Student: The target is a MarR-type helix-turn-helix domain protein from Methanonatronarchaeia, and the binder is a nanobody.

Target sequence: MQKKLQSVLFKEVPVKIILAVHREGETYPTEISYRIEGSYSHIVRTISDLVEIGILESEIRGRRKVISFTDKGREVADRVIEILDGDFKEKDVSDKLEKVIEIESKVEEIYSEELKGRERISIEKARNIGKRLGPYKRELGKLEGDVESKRVDEVRSRIDELMELKNSLSE

Starting nanobody: EVQLVESGGGLVQAGGSLGLSCSASGLTFSGDMTGWYRQAPGKQREFVARILEGRPPRYADTVKGRFTISRDNAKNTVYLQMNSLKPEDTAVYYCSSVTPDDKEYWGQGTLVTVSS

Computed backbone of the complex, before any changes:
Amino acid sequence: MQKKLQSVLFKEVPVKIILAVHREGETYPTEISYRIEGSYSHIVRTISDLVEIGILESEIRGRRKVISFTDKGREVADRVIEILDGDFKEKDVSDKLEKVIEIESKVEEIYSEELKGRERISIEKARNIGKRLGPYKRELGKLEGDVESKRVDEVRSRIDELMELKNSLSE
Amino acid sequence: EVQLVESGGGLVQAGGSLGLSCSASGLTFSGDMTGWYRQAPGKQREFVARILEGRPPRYADTVKGRFTISRDNAKNTVYLQMNSLKPEDTAVYYCSSVTPDDKEYWGQGTLVTVSS
Repeated sequence: MQKKLQSVLFKEVPVKIILAVHREGETYPTEISYRIEGSYSHIVRTISDLVEIGILESEIRGRRKVISFTDKGREVADRVIEILDGDFKEKDVSDKLEKVIEIESKVEEIYSEELKGRERISIEKARNIGKRLGPYKRELGKLEGDVESKRVDEVRSRIDELMELKNSLSE
Repeated sequence: EVQLVESGGGLVQAGGSLGLSCSASGLTFSGDMTGWYRQAPGKQREFVARILEGRPPRYADTVKGRFTISRDNAKNTVYLQMNSLKPEDTAVYYCSSVTPDDKEYWGQGTLVTVSS
């Protein structure tokens, strides 16, 4: 490799180019340049450097040059994104997972305090339990796609179980 | 062949406004990435604003909220409206266009002087 990955990649413009291509998939030099503050010629040179080191590839389609990742480049891009957003992404996912766990804990608290071991509850208590569970179900809906769907589905199913139980006990 | 011609430069007092235009012959702006750059004496040429069809306009941080780029495809002309001008905006302003096949063209530039 005539140029080393470290001398090309670890600068602001190359990273911004990688992020732009990652967002768009296949794209064009003008689309990449449009998103990045700077001269078109500088961005084109940086694209060429990324092609030379095997991160990006270019192909002429009709009259236009199409820019995309190589297989190596896609792997590098994934790691770059993990580094840049790793703490935020891991923290964001961790924060969202903590929210699911918190909801699960609150749902189980309602079960233990209001439903467990009971043969009957008043209609007023059943209504109050529904008003407490409803918001948690809606919050879980906002977390879909951001957290493992199996975990979210399990907590949603538990809420539905408690919704039915409160109704059954208040007959 | 391809010519980009800027106009509208001149002398203006700080806080004032000035409109630049750039007309093209030999190419059609409608498919191009078109923009404005400027170069102050002794400094490197810097990005000011750019426009690409289907995308919101982009601006350098130093001009956001003060400058507006627009394009009239029927007149094959791109504009830069400059408001709240500062002495730091003094520069030669260049029009640029990049075709879909990546050919880059430049105008000759127009001088904008902002006096304090």

Where is the site?

Tutor: It spans the target's helical residues Glu24, Pro29 to Tyr34 and Tyr40, the loop from Arg35 to Ser39, and Arg63 and Arg64. Numbering is sequential along each chain, not by an antibody scheme. All structures and outcomes here are computed, not measured.

Student: Each candidate mutates the incumbent, the best design so far. How does R50Y+I51T fare?

Tutor: It is a much poorer predicted binder, with no reliable pose. In the incumbent, CDR2's Arg50 hydrogen-bonds to the target backbone at Ser33, Ile36 and Gly38 and packs against Tyr34, which the binder's Ile51 only grazes. Tyrosine probably cannot reproduce that network.

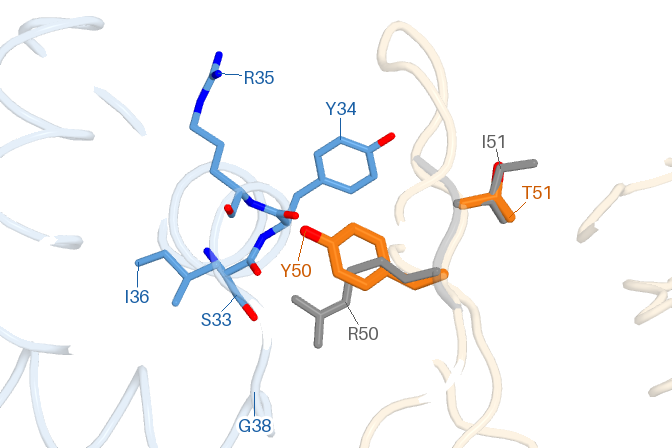
R50Y+I51T overlaid on the earlier pose near target Ser33, Tyr34, Ile36 and Gly38, with old side chains gray, new ones orange and target residues blue. Here and below, any dashes link polar atoms that lie close in one sampled model; some don't hold up in repeat predictions, and the text doesn't count them.

Student: What about R50Y+P57T?

Tutor: Again a much poorer predicted binder, with no dependable placement. CDR2's Pro57 only brushes the target's Tyr34, so suspicion falls on the shared loss of Arg50.

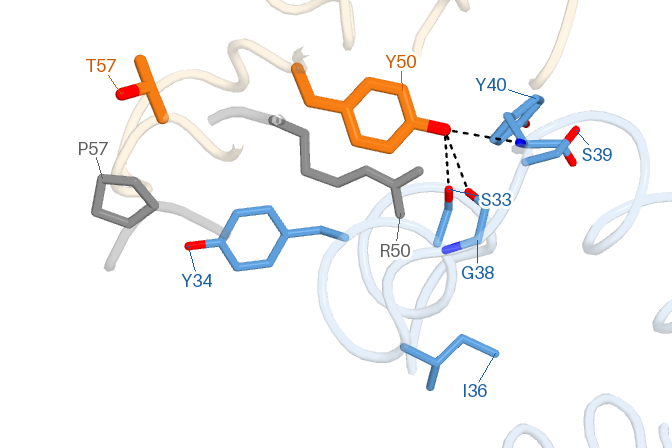
R50Y+P57T near target Ser33, Tyr34, Ile36 and Gly38.

Student: And R50L+R58P?

Tutor: This too is a much poorer predicted binder, and its pose is uncertain. Leucine's side chain cannot hydrogen-bond, while proline replaces CDR2's Arg58, which rests on the target's Tyr34, and may distort the backbone.

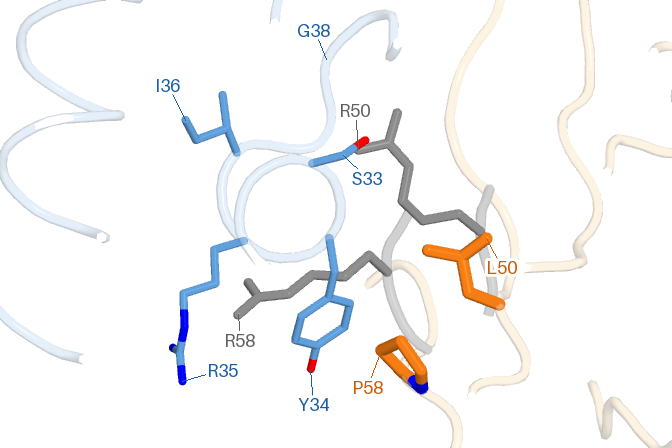
R50L+R58P near target Ser33, Tyr34 and Arg35.

Student: How about M33T+P57F?

Tutor: The result is a much poorer predicted binder, lacking a credible pose. CDR1's Met33 lies against the target's Thr30, Ser33, Tyr34 and Tyr40. Threonine may be too short for that space, or phenylalanine too bulky at 57.

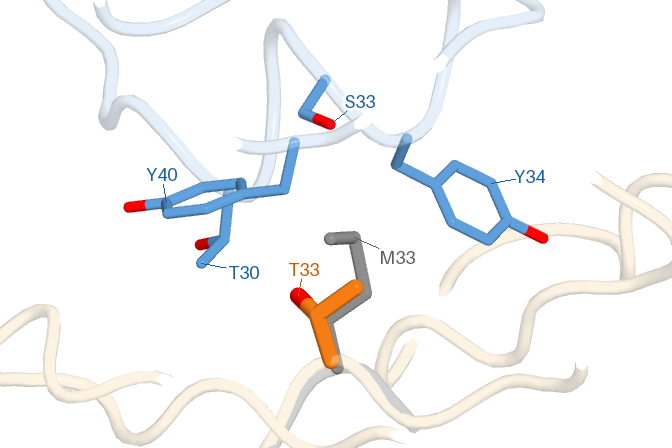
M33T overlaid on the earlier pose, with target Thr30, Ser33, Tyr34 and Tyr40.

Student: What does R58F+P100Y do?

Tutor: It gives a better predicted binder and becomes the incumbent. The binder's Arg58 sat near the target's like-charged Arg35; Phe58 removes that charge and packs along Tyr34 through Glu37. In CDR3, Pro100 touched only the target's Arg64, whereas Tyr100 packs against Arg63 too and makes a backbone hydrogen bond with Arg64. Aromatic rings stack well on arginines, so either mutation could help.

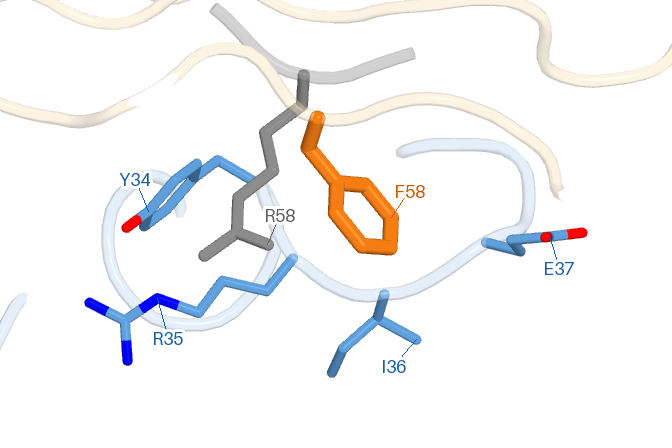
R58F beside target Tyr34, Arg35, Ile36 and Glu37.

Student: And R55Y+F58T?

Tutor: That is a much poorer predicted binder. CDR2's Arg55 forms salt bridges with the target's Glu24 and Glu31, but tyrosine keeps only the packing on Tyr34. Thr58 trades the ring's broad contact for a hydrogen bond to that tyrosine's backbone, apparently too little compensation.

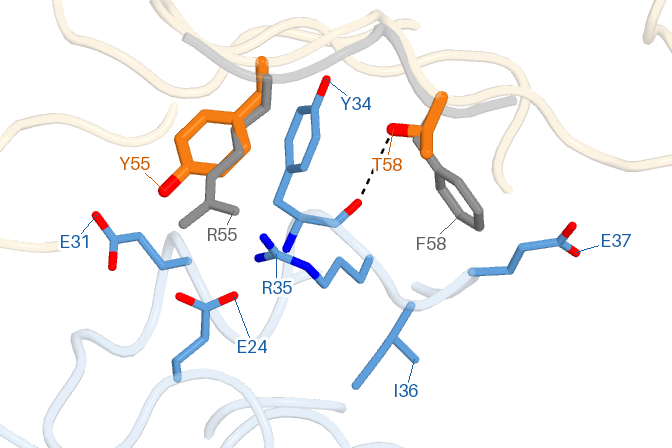
R55Y+F58T with target Glu24, Glu31, Tyr34 and Arg35.

Student: What happens with R50W+F58R?

Tutor: We get a much poorer predicted binder, with no trustworthy pose. The starting nanobody docks with Arg58, so the likelier cause is bulky tryptophan replacing Arg50 and its backbone bonds.

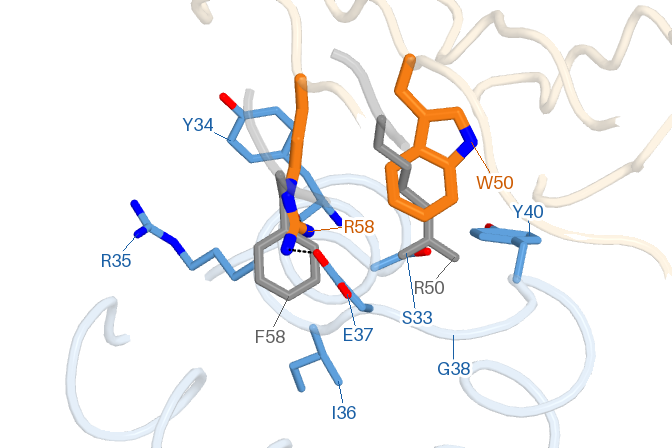
R50W+F58R near target Ser33, Tyr34, Ile36 and Gly38.

Student: How does F58Q+D101E compare?

Tutor: It is a much poorer predicted binder. CDR3's Glu101 adds a salt bridge to the target's Arg63, which Asp101 merely touched. But Gln58 contacts only Tyr34 of the target loop region, and the binder's framework Phe47 loses Glu37 and Gly38. Weaker packing along that loop plausibly outweighs the new bridge.

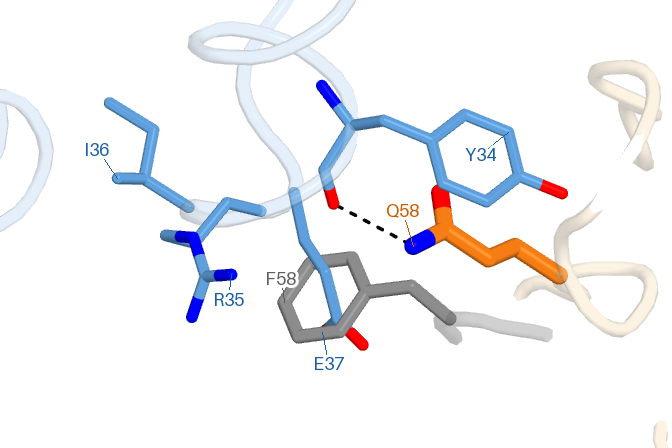
F58Q beside target Tyr34, Arg35, Ile36 and Glu37.

Student: And R55G+T99L?

Tutor: This is a poorer predicted binder. Glycine gives up Arg55's salt bridges and its packing on the target's Tyr34. CDR3 position 99 makes no lasting contact with either side chain, which points toward the missing arginine.

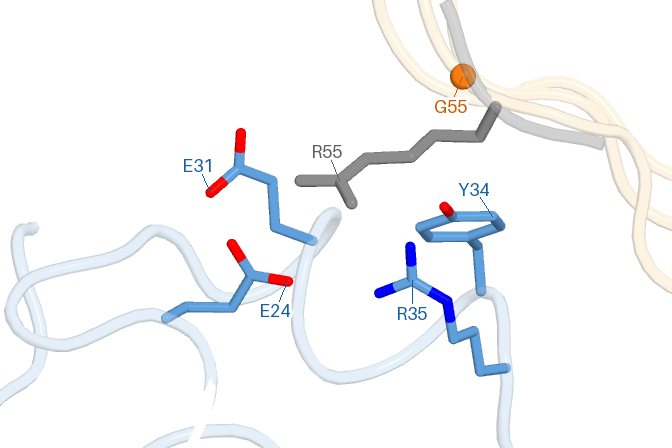
R55G near target Glu24, Glu31 and Tyr34.

Student: What about R50Y+L52M?

Tutor: The pair makes a poorer predicted binder. Here Tyr50 does find a pose, hydrogen-bonding with the target's Tyr34 and Tyr40, but arginine's three backbone partners are gone. CDR2's Met52 bonds to Tyr34 through its backbone yet loses leucine's contact with Glu31, and the binder's Arg55 lets go of Glu24. The new bonds seem not to replace the old.

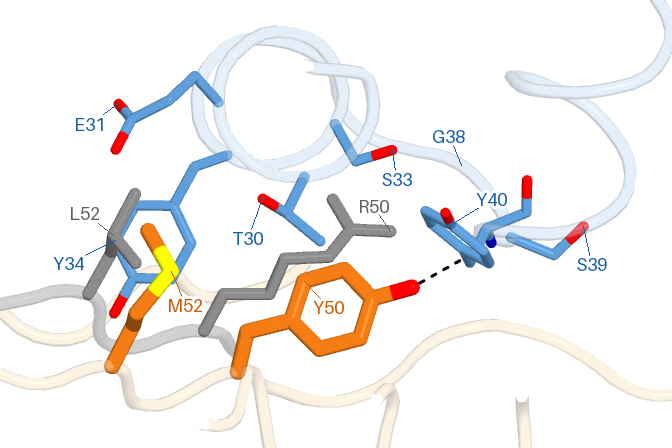
R50Y+L52M with target Glu31, Ser33, Tyr34 and Tyr40.

Student: How does G31I+L52I do?

Tutor: It is a better predicted binder, and both mutations carry forward. Ile52 keeps leucine's contacts with the target's Glu31 and Tyr34 and adds Thr30, perhaps because its branching fits the helix more closely. CDR1's Ile31, like the glycine, makes no steady contact, but neighboring Phe29 and Asp32 now reach the target's Arg63 and Thr30, respectively. An indirect effect on CDR1 is therefore possible too.

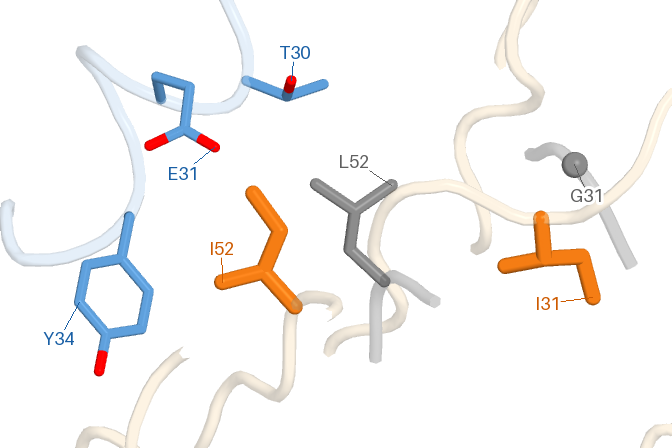
G31I+L52I with target Thr30, Glu31 and Tyr34.

Student: And I52T+E104G?

Tutor: A poorer predicted binder results. Smaller, polar Thr52 loses the target's Thr30 and Glu31 and only skims Tyr34, while glycine removes the packing of CDR3's Glu104 on the target's Tyr40. Either loss could matter.

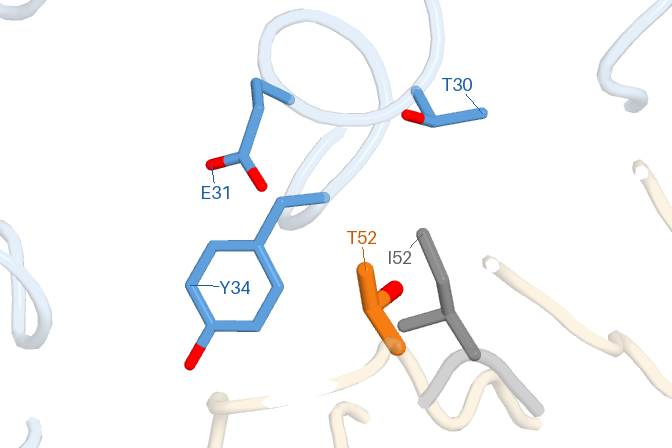
I52T near target Thr30, Glu31 and Tyr34.

Student: What comes of R50P+Y100F?

Tutor: It is a poorer predicted binder, and the pose shifts. Pro50 touches the target's Tyr34 but cannot donate hydrogen bonds. Phe100 packs against the target's Arg63 and Arg64 without the earlier backbone bond. Since that bond does not use tyrosine's hydroxyl, its loss may reflect the shift.

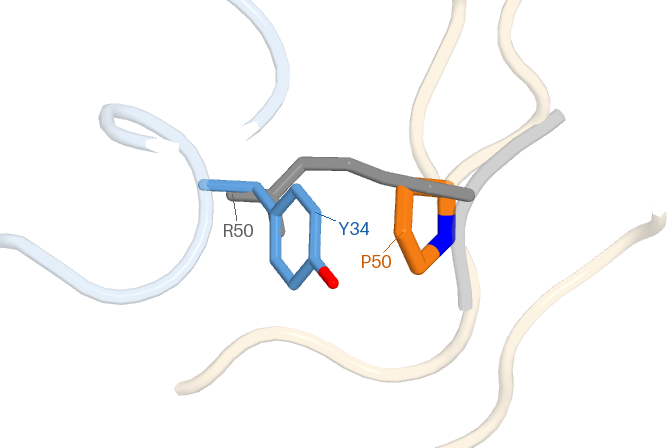
R50P beside target Tyr34, with the old binder overlaid on the new pose.

Student: How about R50L+R55I?

Tutor: That one is a much poorer predicted binder, with no convincing pose. Hydrophobic side chains can supply neither Arg50's backbone bonds nor Arg55's salt bridges, presumably leaving CDR2 without its polar anchors.

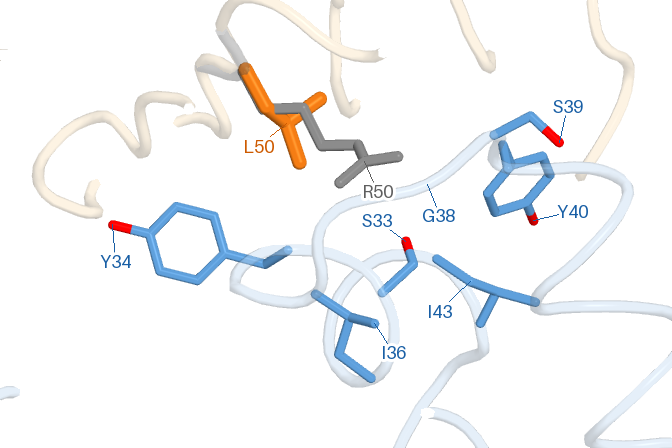
R50L overlaid on the earlier pose, with target Ser33, Tyr34, Ile36 and Gly38.

Student: And M33F+D101N?

Tutor: They yield a poorer predicted binder. Phe33 keeps methionine's contacts with the target's Thr30 and Tyr40 and adds Ser33, but neutral Asn101 loses the target's Arg63. The missing negative charge may be responsible, though the rigid ring could also fit less well.

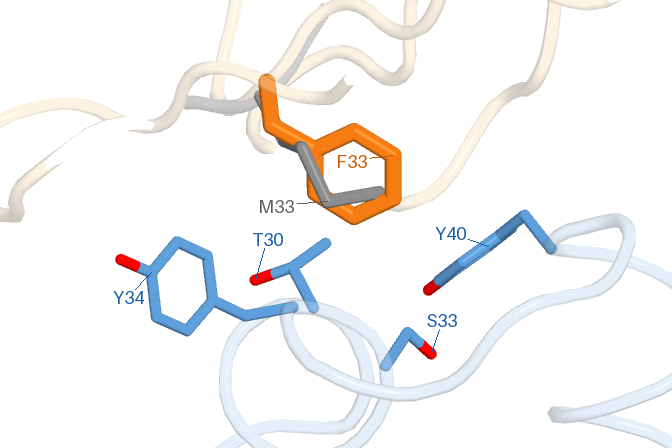
M33F beside target Thr30, Ser33, Tyr34 and Tyr40.

Student: What does P56Q+D101E give?

Tutor: A better predicted binder, which becomes the incumbent. CDR2's Gln56 loses proline's backbone hydrogen bond to the target's Tyr34, and Glu101 packs against Arg63 as aspartate did. Nearby, the binder's Tyr100 regains Arg63, while its Asp102 trades a salt bridge with Arg64 for packing on Pro29 and a hydrogen bond to Tyr40. The contacts do not clearly explain the gain.

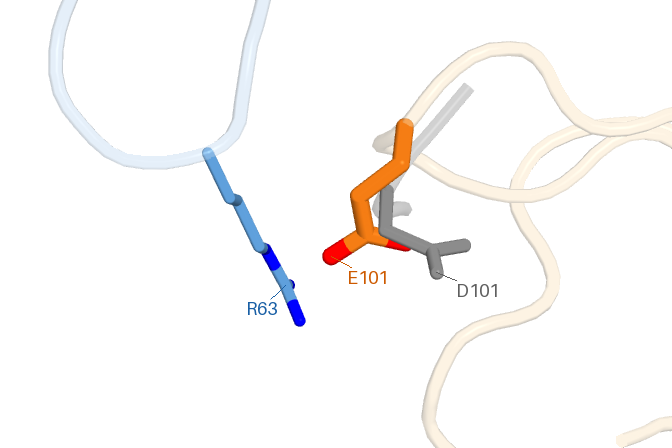
D101E beside target Arg63.

Student: And I52L+R55M?

Tutor: This candidate is a poorer predicted binder. Leu52 loses the target's Thr30, and Met55 retains Tyr34 but cannot form salt bridges with Glu24 and Glu31. Both losses echo earlier candidates.

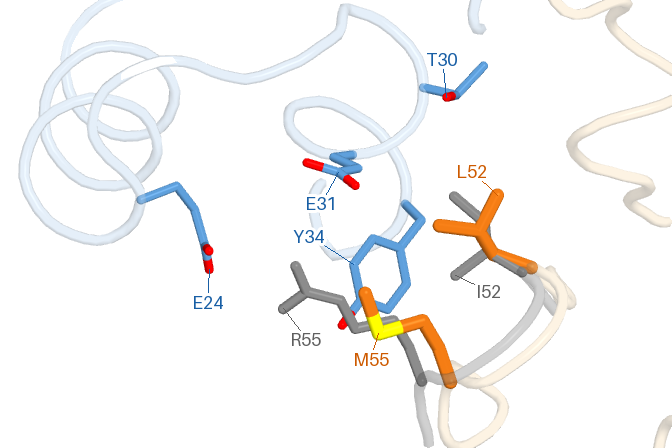
I52L+R55M with target Glu24, Thr30, Glu31 and Tyr34.

Student: Which design is best overall?

Tutor: The one carrying G31I+L52I+P56Q+R58F+P100Y+D101E. It is a much better predicted binder than the start, with a confidently modelled interface.

Final nanobody: EVQLVESGGGLVQAGGSLGLSCSASGLTFSIDMTGWYRQAPGKQREFVARIIEGRQPFYADTVKGRFTISRDNAKNTVYLQMNSLKPEDTAVYYCSSVTYEDKEYWGQGTLVTVSS

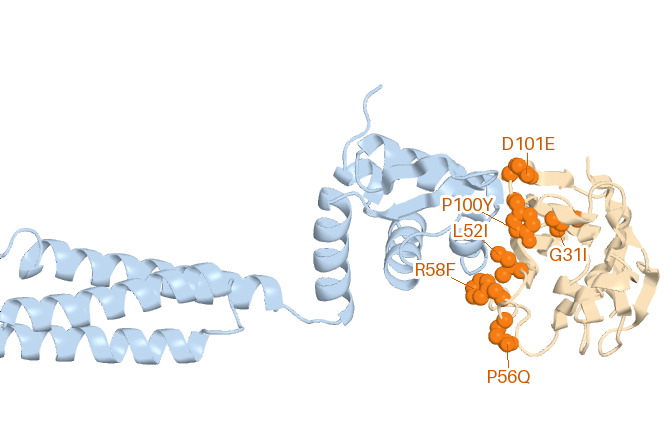
The final complex, with the target pale blue, the binder pale orange and side chains that differ from the start as orange spheres.

Student: So what does this target want?

Tutor: Mutations came in pairs, so individual roles are inferred. The predictions favor two binder arginines: Arg50 to bond with the target backbone at Ser33, Ile36 and Gly38, and Arg55 to pair with Glu24 and Glu31. Every candidate replacing either is a poorer predicted binder.

Around the target's Thr30, Tyr34 and Tyr40, they favor hydrophobic packing from Met33, Ile52 and Phe58. Facing its Arg63 and Arg64, they favor an aromatic residue at 100 and an acidic one at 101. They disfavor short polar side chains at 33 and 52, glycine at 104, and polar or positive replacements for Phe58 beside the target's Arg35.